The target is a PspA/IM30 family protein from Planctomycetaceae: MSYFTRLTDIVTCNLSDLLDGESDPQVAITQIIVEIERGVASAERSMTTASSTRERLRRELDEHRERIDHWNDQARNWLKTGDERQARLSLICKSEVEDLVAGLTQQLDAAIATCDHMSTTFRALQARLAEAGRRKQGLAQGATLAESETVVPREPESVDSARAERIEDELSRLRAELEGEAD

The starting design is a 66-residue minibinder: FTAKDLEQALEDFMKDLKPKMTDEDVEGVGFFMMNARSFLKNKGVSAKVLIIALNAFKEDFEQNLQ

Co-folded model of the target and the binder:
């Protein structure tokens, strides 16, 4: 349980909620940024291993497909000479490799799905980092100009405002899912 | 295979490998496990599929510890 609480909090919690009750929001946001950066590094390591697993499974699947072709060719060659017994034995070997391919296909499909979902979760972490960075800069400007702390800049990411809204919606959905898990 | 089976598989993974892991290794596994739980809940993937993915991931992860 403790191994995962930190990453879950990073992904699920609203930055405003994390800063609530903090007497020094500048220090708090700086610590949150460090924690998100560590989470991003952790996710990159995990995604690298998951990608390597996916690629290993692809290579193994391709190797077994070559073995299937080999046994199929052997069966054809035996039939050309009229040796049905050896042709039948070759097809039994082919069938055994086909069973291995079916198992590897299940593993590969699972690895692909997991990698794809990890990319989604990783993007959420990166969006959190960008949001935290903007909050830190806004707080720093507010500390320089005391009244600016309550003023939201018109839109420091105005080019990506629609993108930012979609990301917040995704985080809200993810948070609800994880909170239901914790219950 | 149920969500309980996935949680047991995740716990077994940690019990088996945590003594060999650095703090950075633990954090990386934490991301994989958080992702697996979210995926089970969000996309309706079966726990069987996630356990298959975990076991394949474990195989490569374990080699990196040596």
């Amino acid at each position: 349980m403790s191994y995962f609480t930190r990453l879950t909090d990073i992904v699920t919690c609203n930055l405003s909620d994390l800063l609530d009750g903090e007497s020094d929001p500048q220090v708090a946001i700086t610590q949150i940024i460090v924690e998100i950066e560590r989470g991003v590094a952790s996710a990159e390591r995990s995604m690298t291993t998951a990608s390597s697993t996916r690629e290993r499974l692809r290579r193994e699947l391709d190797e077994h497909r070559e073995r299937i072709d080999h046994w199929n060719d052997q069966a054809r060659n035996w039939l050309k000479t009229g040796d049905e017994r050896q042709a039948r034995l070759s097809l039994i070997c082919k069938s055994e490799v086909e069973d291995l391919v079916a198992g590897l296909t299940q593993q590969l499909d699972a690895a692909i799905a997991t990698c794809d979902h990890m990319s989604t979760t990783f993007r959420a972490l990166q969006a959190r980092l960008a949001e935290a960075g903007r909050r830190k800069q806004g707080l720093a400007q507010g500390a320089t100009l005391a009244e600016s702390e309550t003023v939201v800049p018109r839109e420091p990411e105005s080019v990506d405002s629609a993108r930012a809204e979609r990301i917040e919606d995704e985080l809200s959905r993810l948070r609800a899912e994880l909170e239901g898990e914790a219950d | 295979f149920t969500a309980k089976d996935l949680e047991q598989a995740l716990e077994d993974f940690m019990k088996d490998l945590k003594p060999k892991m650095t703090d950075e290794d633990v954090e990386g596994v934490g991301f994989f496990m958080m992702n697996a739980r979210s995926f089970l809940k969000n996309k309706g993937v079966s726990a069987k599929v996630l356990i298959i993915a975990l076991n394949a991931f474990k195989e490569d992860f374990e080699q990196n510890l040596q």

The site lies mainly along two helical stretches of the target, Arg38 to Glu60 and Gln106 to Leu125. It offers nonpolar surface around Ala110 and Met118, hydrogen-bonding groups such as Ser46 and His117, and positive charges at Arg38, Arg45 and Arg56. The binder meets it with its second and third helices.

Each trial edits the best design so far, called the template, and is compared with it. All structures and changes in binding are computed predictions, unconfirmed by measurement.

Is E27D tolerated without loss of affinity?

Prediction: Yes, and the computed affinity even improves. On the binder's second helix, Glu27 forms a salt bridge with target Arg38 and a hydrogen bond with target Ser42. The shorter aspartate keeps only the salt bridge. Meanwhile, binder Phe31 settles against target Ser42, and binder Phe61 against target Thr49, so the gain may come from a closer fit elsewhere. E27D joins the template.

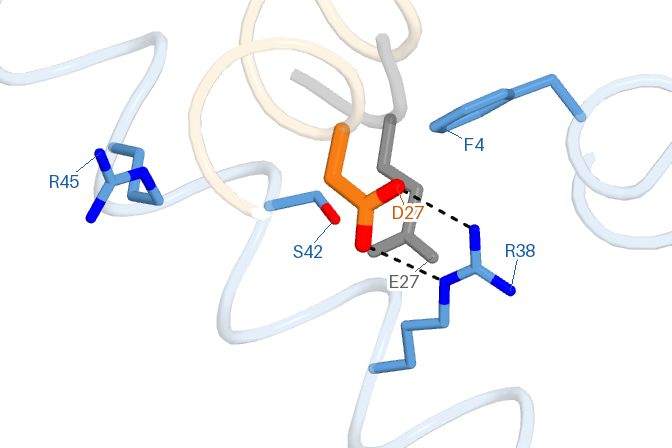
E27D, with the old side chain in gray, the new one in orange, and target Arg38, Ser42 and Arg45 in blue. Throughout, dashed lines are the polar contacts of just the one model drawn; the text follows the consensus of the predictions, so the two can differ.

What is the impact of S38H+D60S on binding strength?

Prediction: Modelled binding strength decreases sharply. Binder Ser38, on the second helix, only grazes target His117, whereas Asp60, on the third, hydrogen-bonds to target Thr53 and pairs with the charge of target Arg56. The variant cannot be placed reliably on the target. Losing the acid is a plausible cause, but the bulkier histidine could also contribute.

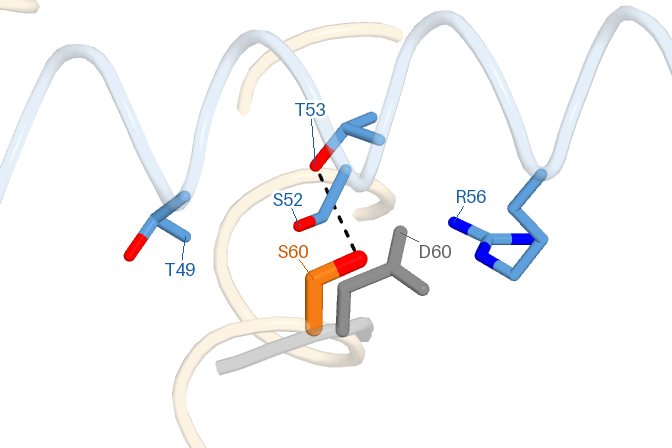
D60S beside target Thr49, Ser52, Thr53 and Arg56.

Is the I52A variant a stronger binder?

Prediction: No, it is expected to be far weaker. Ile52, on the binder's third helix, rests against target Gln107 and Ala110, while alanine scarcely reaches Gln107. Binder Phe31 also trades target Ser42 for Phe122. The branched side chain probably fills a space between the helices that a methyl group leaves open.

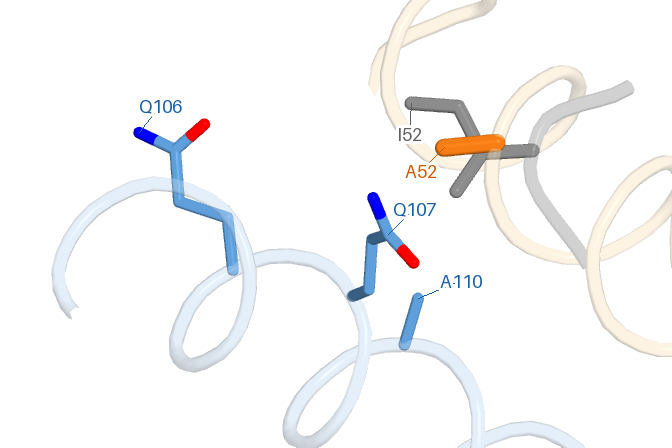
I52A facing target Gln106, Gln107 and Ala110.

Can the binder take F32S without losing affinity?

Prediction: No, much of the predicted affinity is lost. Phe32, on the binder's second helix, lies against target Thr114 and Met118. No dependable arrangement emerges for the serine variant, so its contacts are unknown. A small polar group is presumably a poor substitute for a ring covering nonpolar surface.

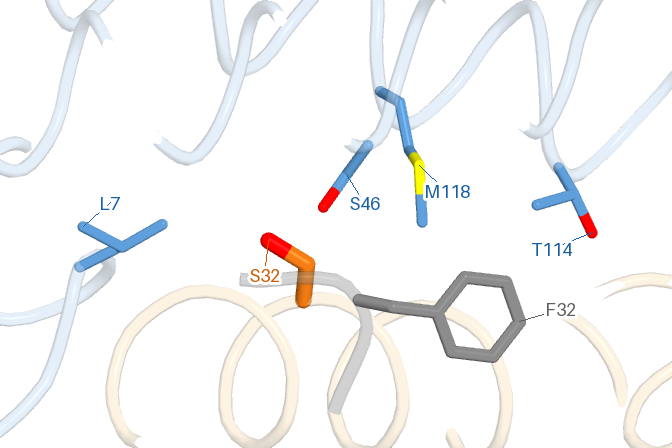
F32S with target Leu7, Ser46, Thr114 and Met118.

How does F61H affect binding strength?

Prediction: Computed binding strength falls steeply. Phe61, on the binder's third helix, leans on target Thr49, and with histidine the binder's placement becomes uncertain. That modest contact hardly explains so large a loss. The more hydrophobic phenylalanine may also support the binder's own fold.

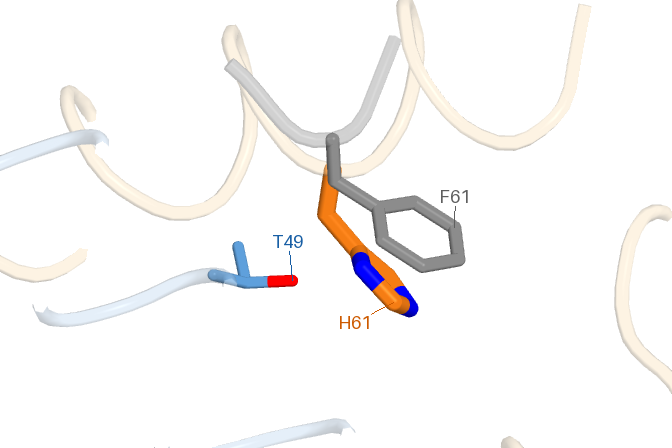
F61H next to target Thr49.

Does F39Y+F57S make a stronger binder?

Prediction: No, it makes a much weaker one in the model. On the binder's second helix, Phe39 touches target Ala113 and His117, and tyrosine keeps only Ala113. On the third, Phe57 covers target Thr49 and Ala50, whereas serine merely brushes Thr53. The binder shifts, losing contacts that include its Asp27 salt bridge to target Arg38. Removing the ring at 57 may be the larger harm, but the edits are not separated.

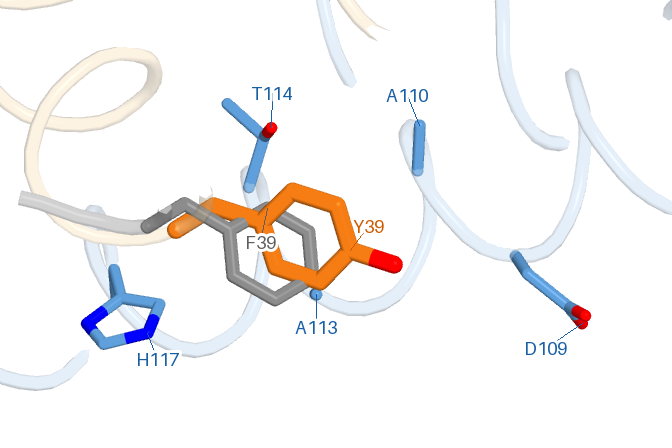
F39Y near target Ala113, Thr114 and His117, with the old binder laid onto the new pose.

Is F39M+F57Y tolerated without loss of affinity?

Prediction: Yes, and predicted affinity rises. Binder Met39 keeps phenylalanine's contacts with target Ala113 and His117 and adds Thr114, perhaps because a flexible chain follows the helix surface better. Binder Tyr57 still covers target Thr49 and Ala50, and adds a hydrogen bond to target Ser46. Either edit or both could account for the gain, and both enter the template alongside E27D.

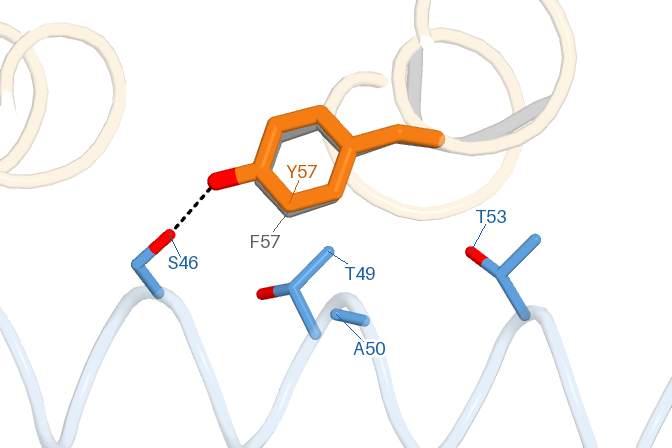
F57Y among target Ser46, Thr49, Ala50 and Thr53.

What does M34E+I52A do to binding strength?

Prediction: Binding is expected to weaken greatly. Met34, on the binder's second helix, touches target Leu7, while glutamate instead meets target Thr8 and hydrogen-bonds to it. Trimming binder Ile52 again leaves little contact with target Gln107. Since I52A alone is very costly on the earlier template, it may suffice to explain this result, leaving the effect of M34E unclear.

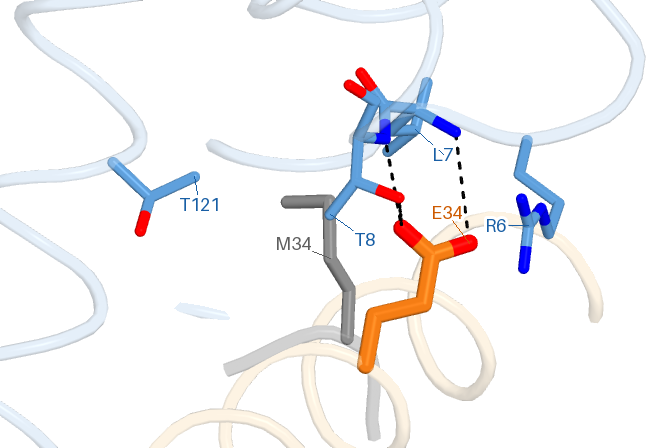
M34E near target Arg6, Leu7, Thr8 and Thr121.

Is the M39S variant a stronger binder?

Prediction: No, it is a weaker binder by computation. Binder Met39 spans target Ala113, Thr114 and His117, but serine makes only glancing contact with His117. Binder Asn35 also loses its hydrogen bond to that histidine. A new contact between binder Ile52 and target Gln106 apparently cannot make up for the uncovered surface.

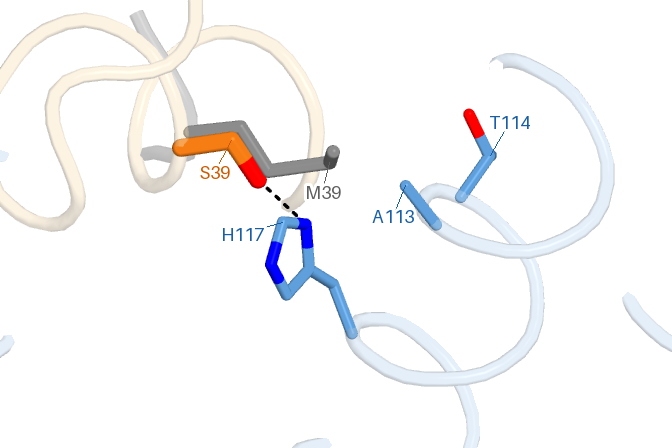
M39S opposite target Ala113, Thr114 and His117.

Does affinity hold up under F31I?

Prediction: No, modelled affinity drops a long way. From the binder's second helix, Phe31 reaches both target stretches, touching Ala43 and Ser46 on one and Met118, Thr121 and Leu125 on the other. Isoleucine contacts target Leu7, Ser42, Ala43 and Ser46, letting go of the second stretch. Hydrophobicity alone seems insufficient without the ring's reach.

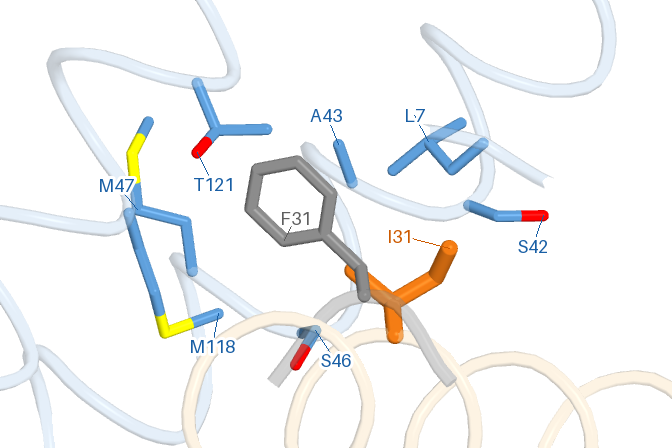
F31I surrounded by target Leu7, Ser42, Ala43, Ser46, Met118 and Thr121.

What is the impact of E24D+G30Y on binding strength?

Prediction: Computed binding strength decreases. Both edits sit on the binder's second helix. Asp24 keeps glutamate's contact with target Arg45 and adds a salt bridge to it, while position 30 has no consistent target contact as glycine or tyrosine. However, binder Asp27 loses its bridge to target Arg38, and binder Glu59 stops resting on target Arg56. These losses may outweigh the new charge pair, though neither edit can be singled out.

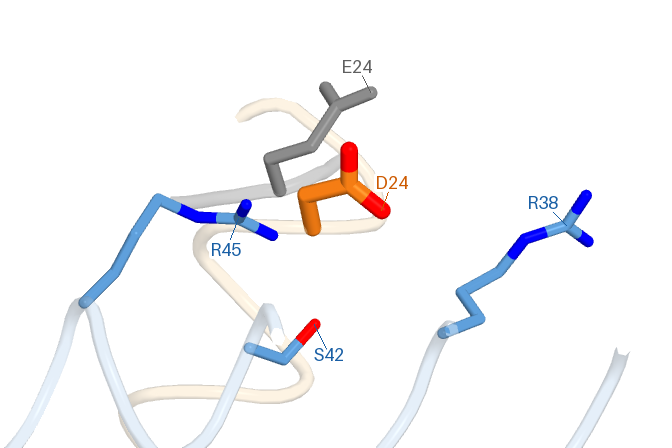
E24D with target Arg38, Ser42 and Arg45.

Does Y57M give a stronger binder?

Prediction: No, the variant is predicted to be far weaker. Methionine at binder position 57 touches target Ala50 and Thr53, giving up tyrosine's contact with Thr49 and hydrogen bond to Ser46. The bridge to target Arg38 also goes, as does the packing of binder Glu59 and Asp60 against target Arg56. The rigid ring may help seat the wider interface.

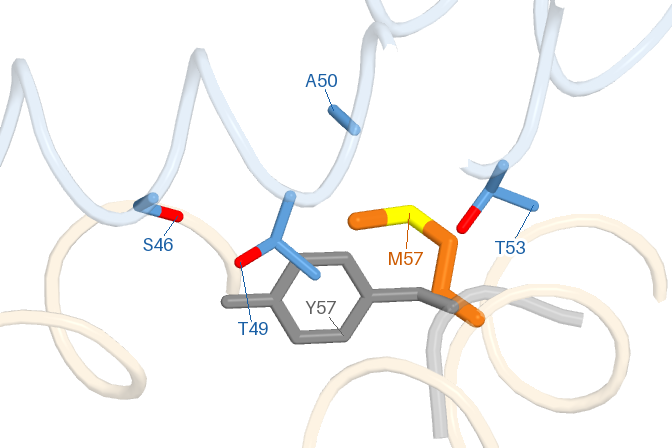
Y57M beside target Ser46, Thr49, Ala50 and Thr53.

Is F31V+M39V tolerated without loss of affinity?

Prediction: No, the expected loss is large. In the template, binder Phe31 links the two target stretches and Met39 lies across target Ala113, Thr114 and His117. The variant yields no trustworthy complex to inspect. Valine is short and a poor helix former, so it could fail at either position, in keeping with the separate F31I and M39S results.

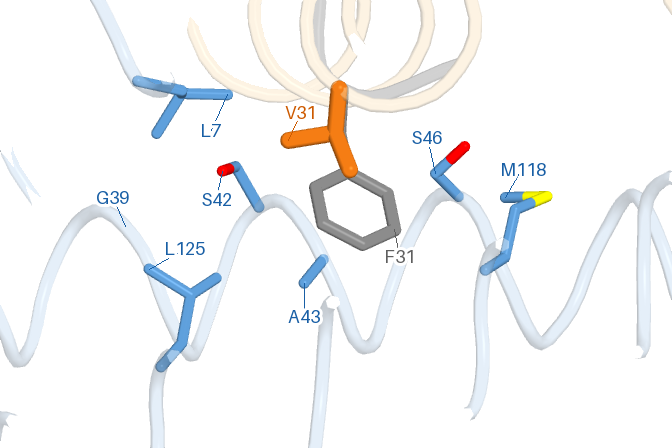
F31V near target Ala43, Ser46, Met118 and Leu125, with the variant laid onto the earlier design's pose.

How does binding strength respond to M34N+Y57L?

Prediction: It decreases greatly in the model. Binder Asn34 exchanges methionine's contact with target Leu7 for packing and a hydrogen bond at Thr8. Binder Leu57 touches target Ala50 and Thr53 but loses Thr49 and Ser46, and binder Phe31 also parts from target Ser46. The resemblance to Y57M suggests that the missing ring matters, although M34N may share responsibility.

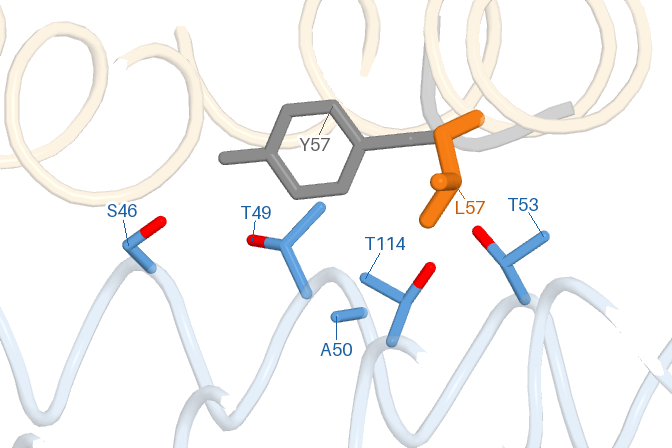
Y57L with target Ser46, Thr49, Ala50 and Thr53.

Is the E24F+Y57H variant a stronger binder?

Prediction: No, its computed binding is much weaker. The binder adopts a different pose. Where its Glu24 touches target Arg45, Phe24 lies among target Phe4 to Leu7, Ile10, Arg38 and Gly39, with a backbone hydrogen bond to Ser42. Binder His57 keeps target Thr49 but hydrogen-bonds to Thr53 instead of Ser46. Whichever edit drives the move, the new contacts seem a poor exchange for the template's fit.

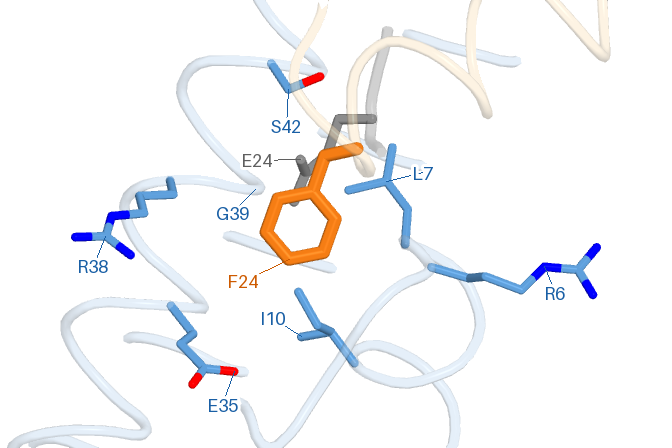
E24F among target Leu7, Ile10, Arg38, Gly39 and Ser42, with the old binder laid onto the new pose.

Can the binder accept G28S without losing affinity?

Prediction: Yes, predicted affinity is about unchanged. Gly28, on the binder's second helix, hydrogen-bonds through its backbone to target Ser46. Serine preserves that bond and adds contact with target Arg45 and Ser46. There appears to be room for a small side chain but no clear benefit, so the template keeps glycine.

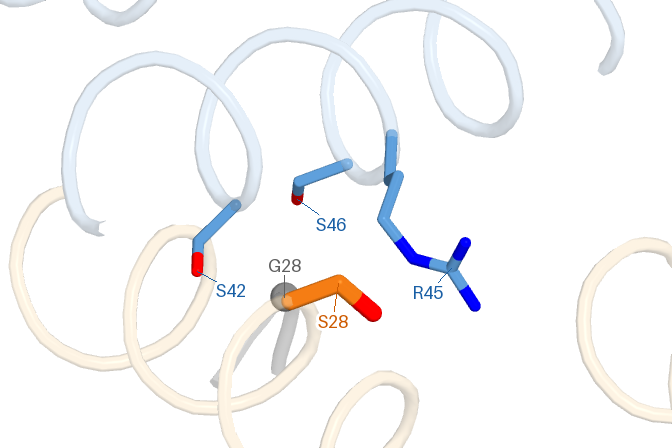
G28S next to target Ser42, Arg45 and Ser46.

The best design overall carries E27D+F39M+F57Y and is predicted to bind far better than the start: FTAKDLEQALEDFMKDLKPKMTDEDVDGVGFFMMNARSMLKNKGVSAKVLIIALNAYKEDFEQNLQ

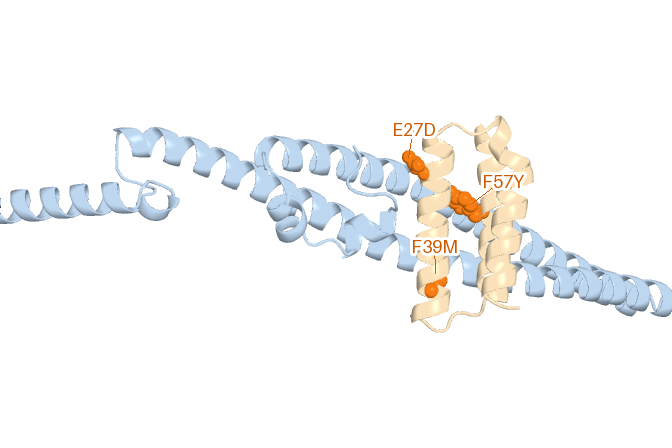
The final complex, with the target in pale blue, the binder in pale orange, and the side chains from E27D+F39M+F57Y as orange spheres.

What, then, does this target want from a binder? At the centre, the predictions favor aromatic side chains: binder Phe31 reaching both target stretches, Phe32 against target Thr114 and Met118, and Tyr57 covering target Thr49 and Ala50 while hydrogen-bonding to Ser46. Around them, they favor substantial nonpolar residues, with binder Met39 along target Ala113 to His117, Ile52 against target Gln107, and Phe61 on target Thr49.

The favored design also answers the target's arginines with acids, pairing binder Asp25 with Arg45, Asp27 with Arg38, and Glu59 and Asp60 with Arg56. Of these, only position 27 is varied alone, and there aspartate outranks glutamate. Binder Asn35 and Ser38 supply hydrogen bonds to target His117, and either glycine or serine suits binder position 28.

The predictions argue against shrinking binder positions 31, 32 and 52, putting serine at 39 or histidine at 61, or replacing the six-membered ring at 57. They also caution against judging an edit by one new salt bridge or hydrogen bond, since contacts elsewhere can be lost as it forms.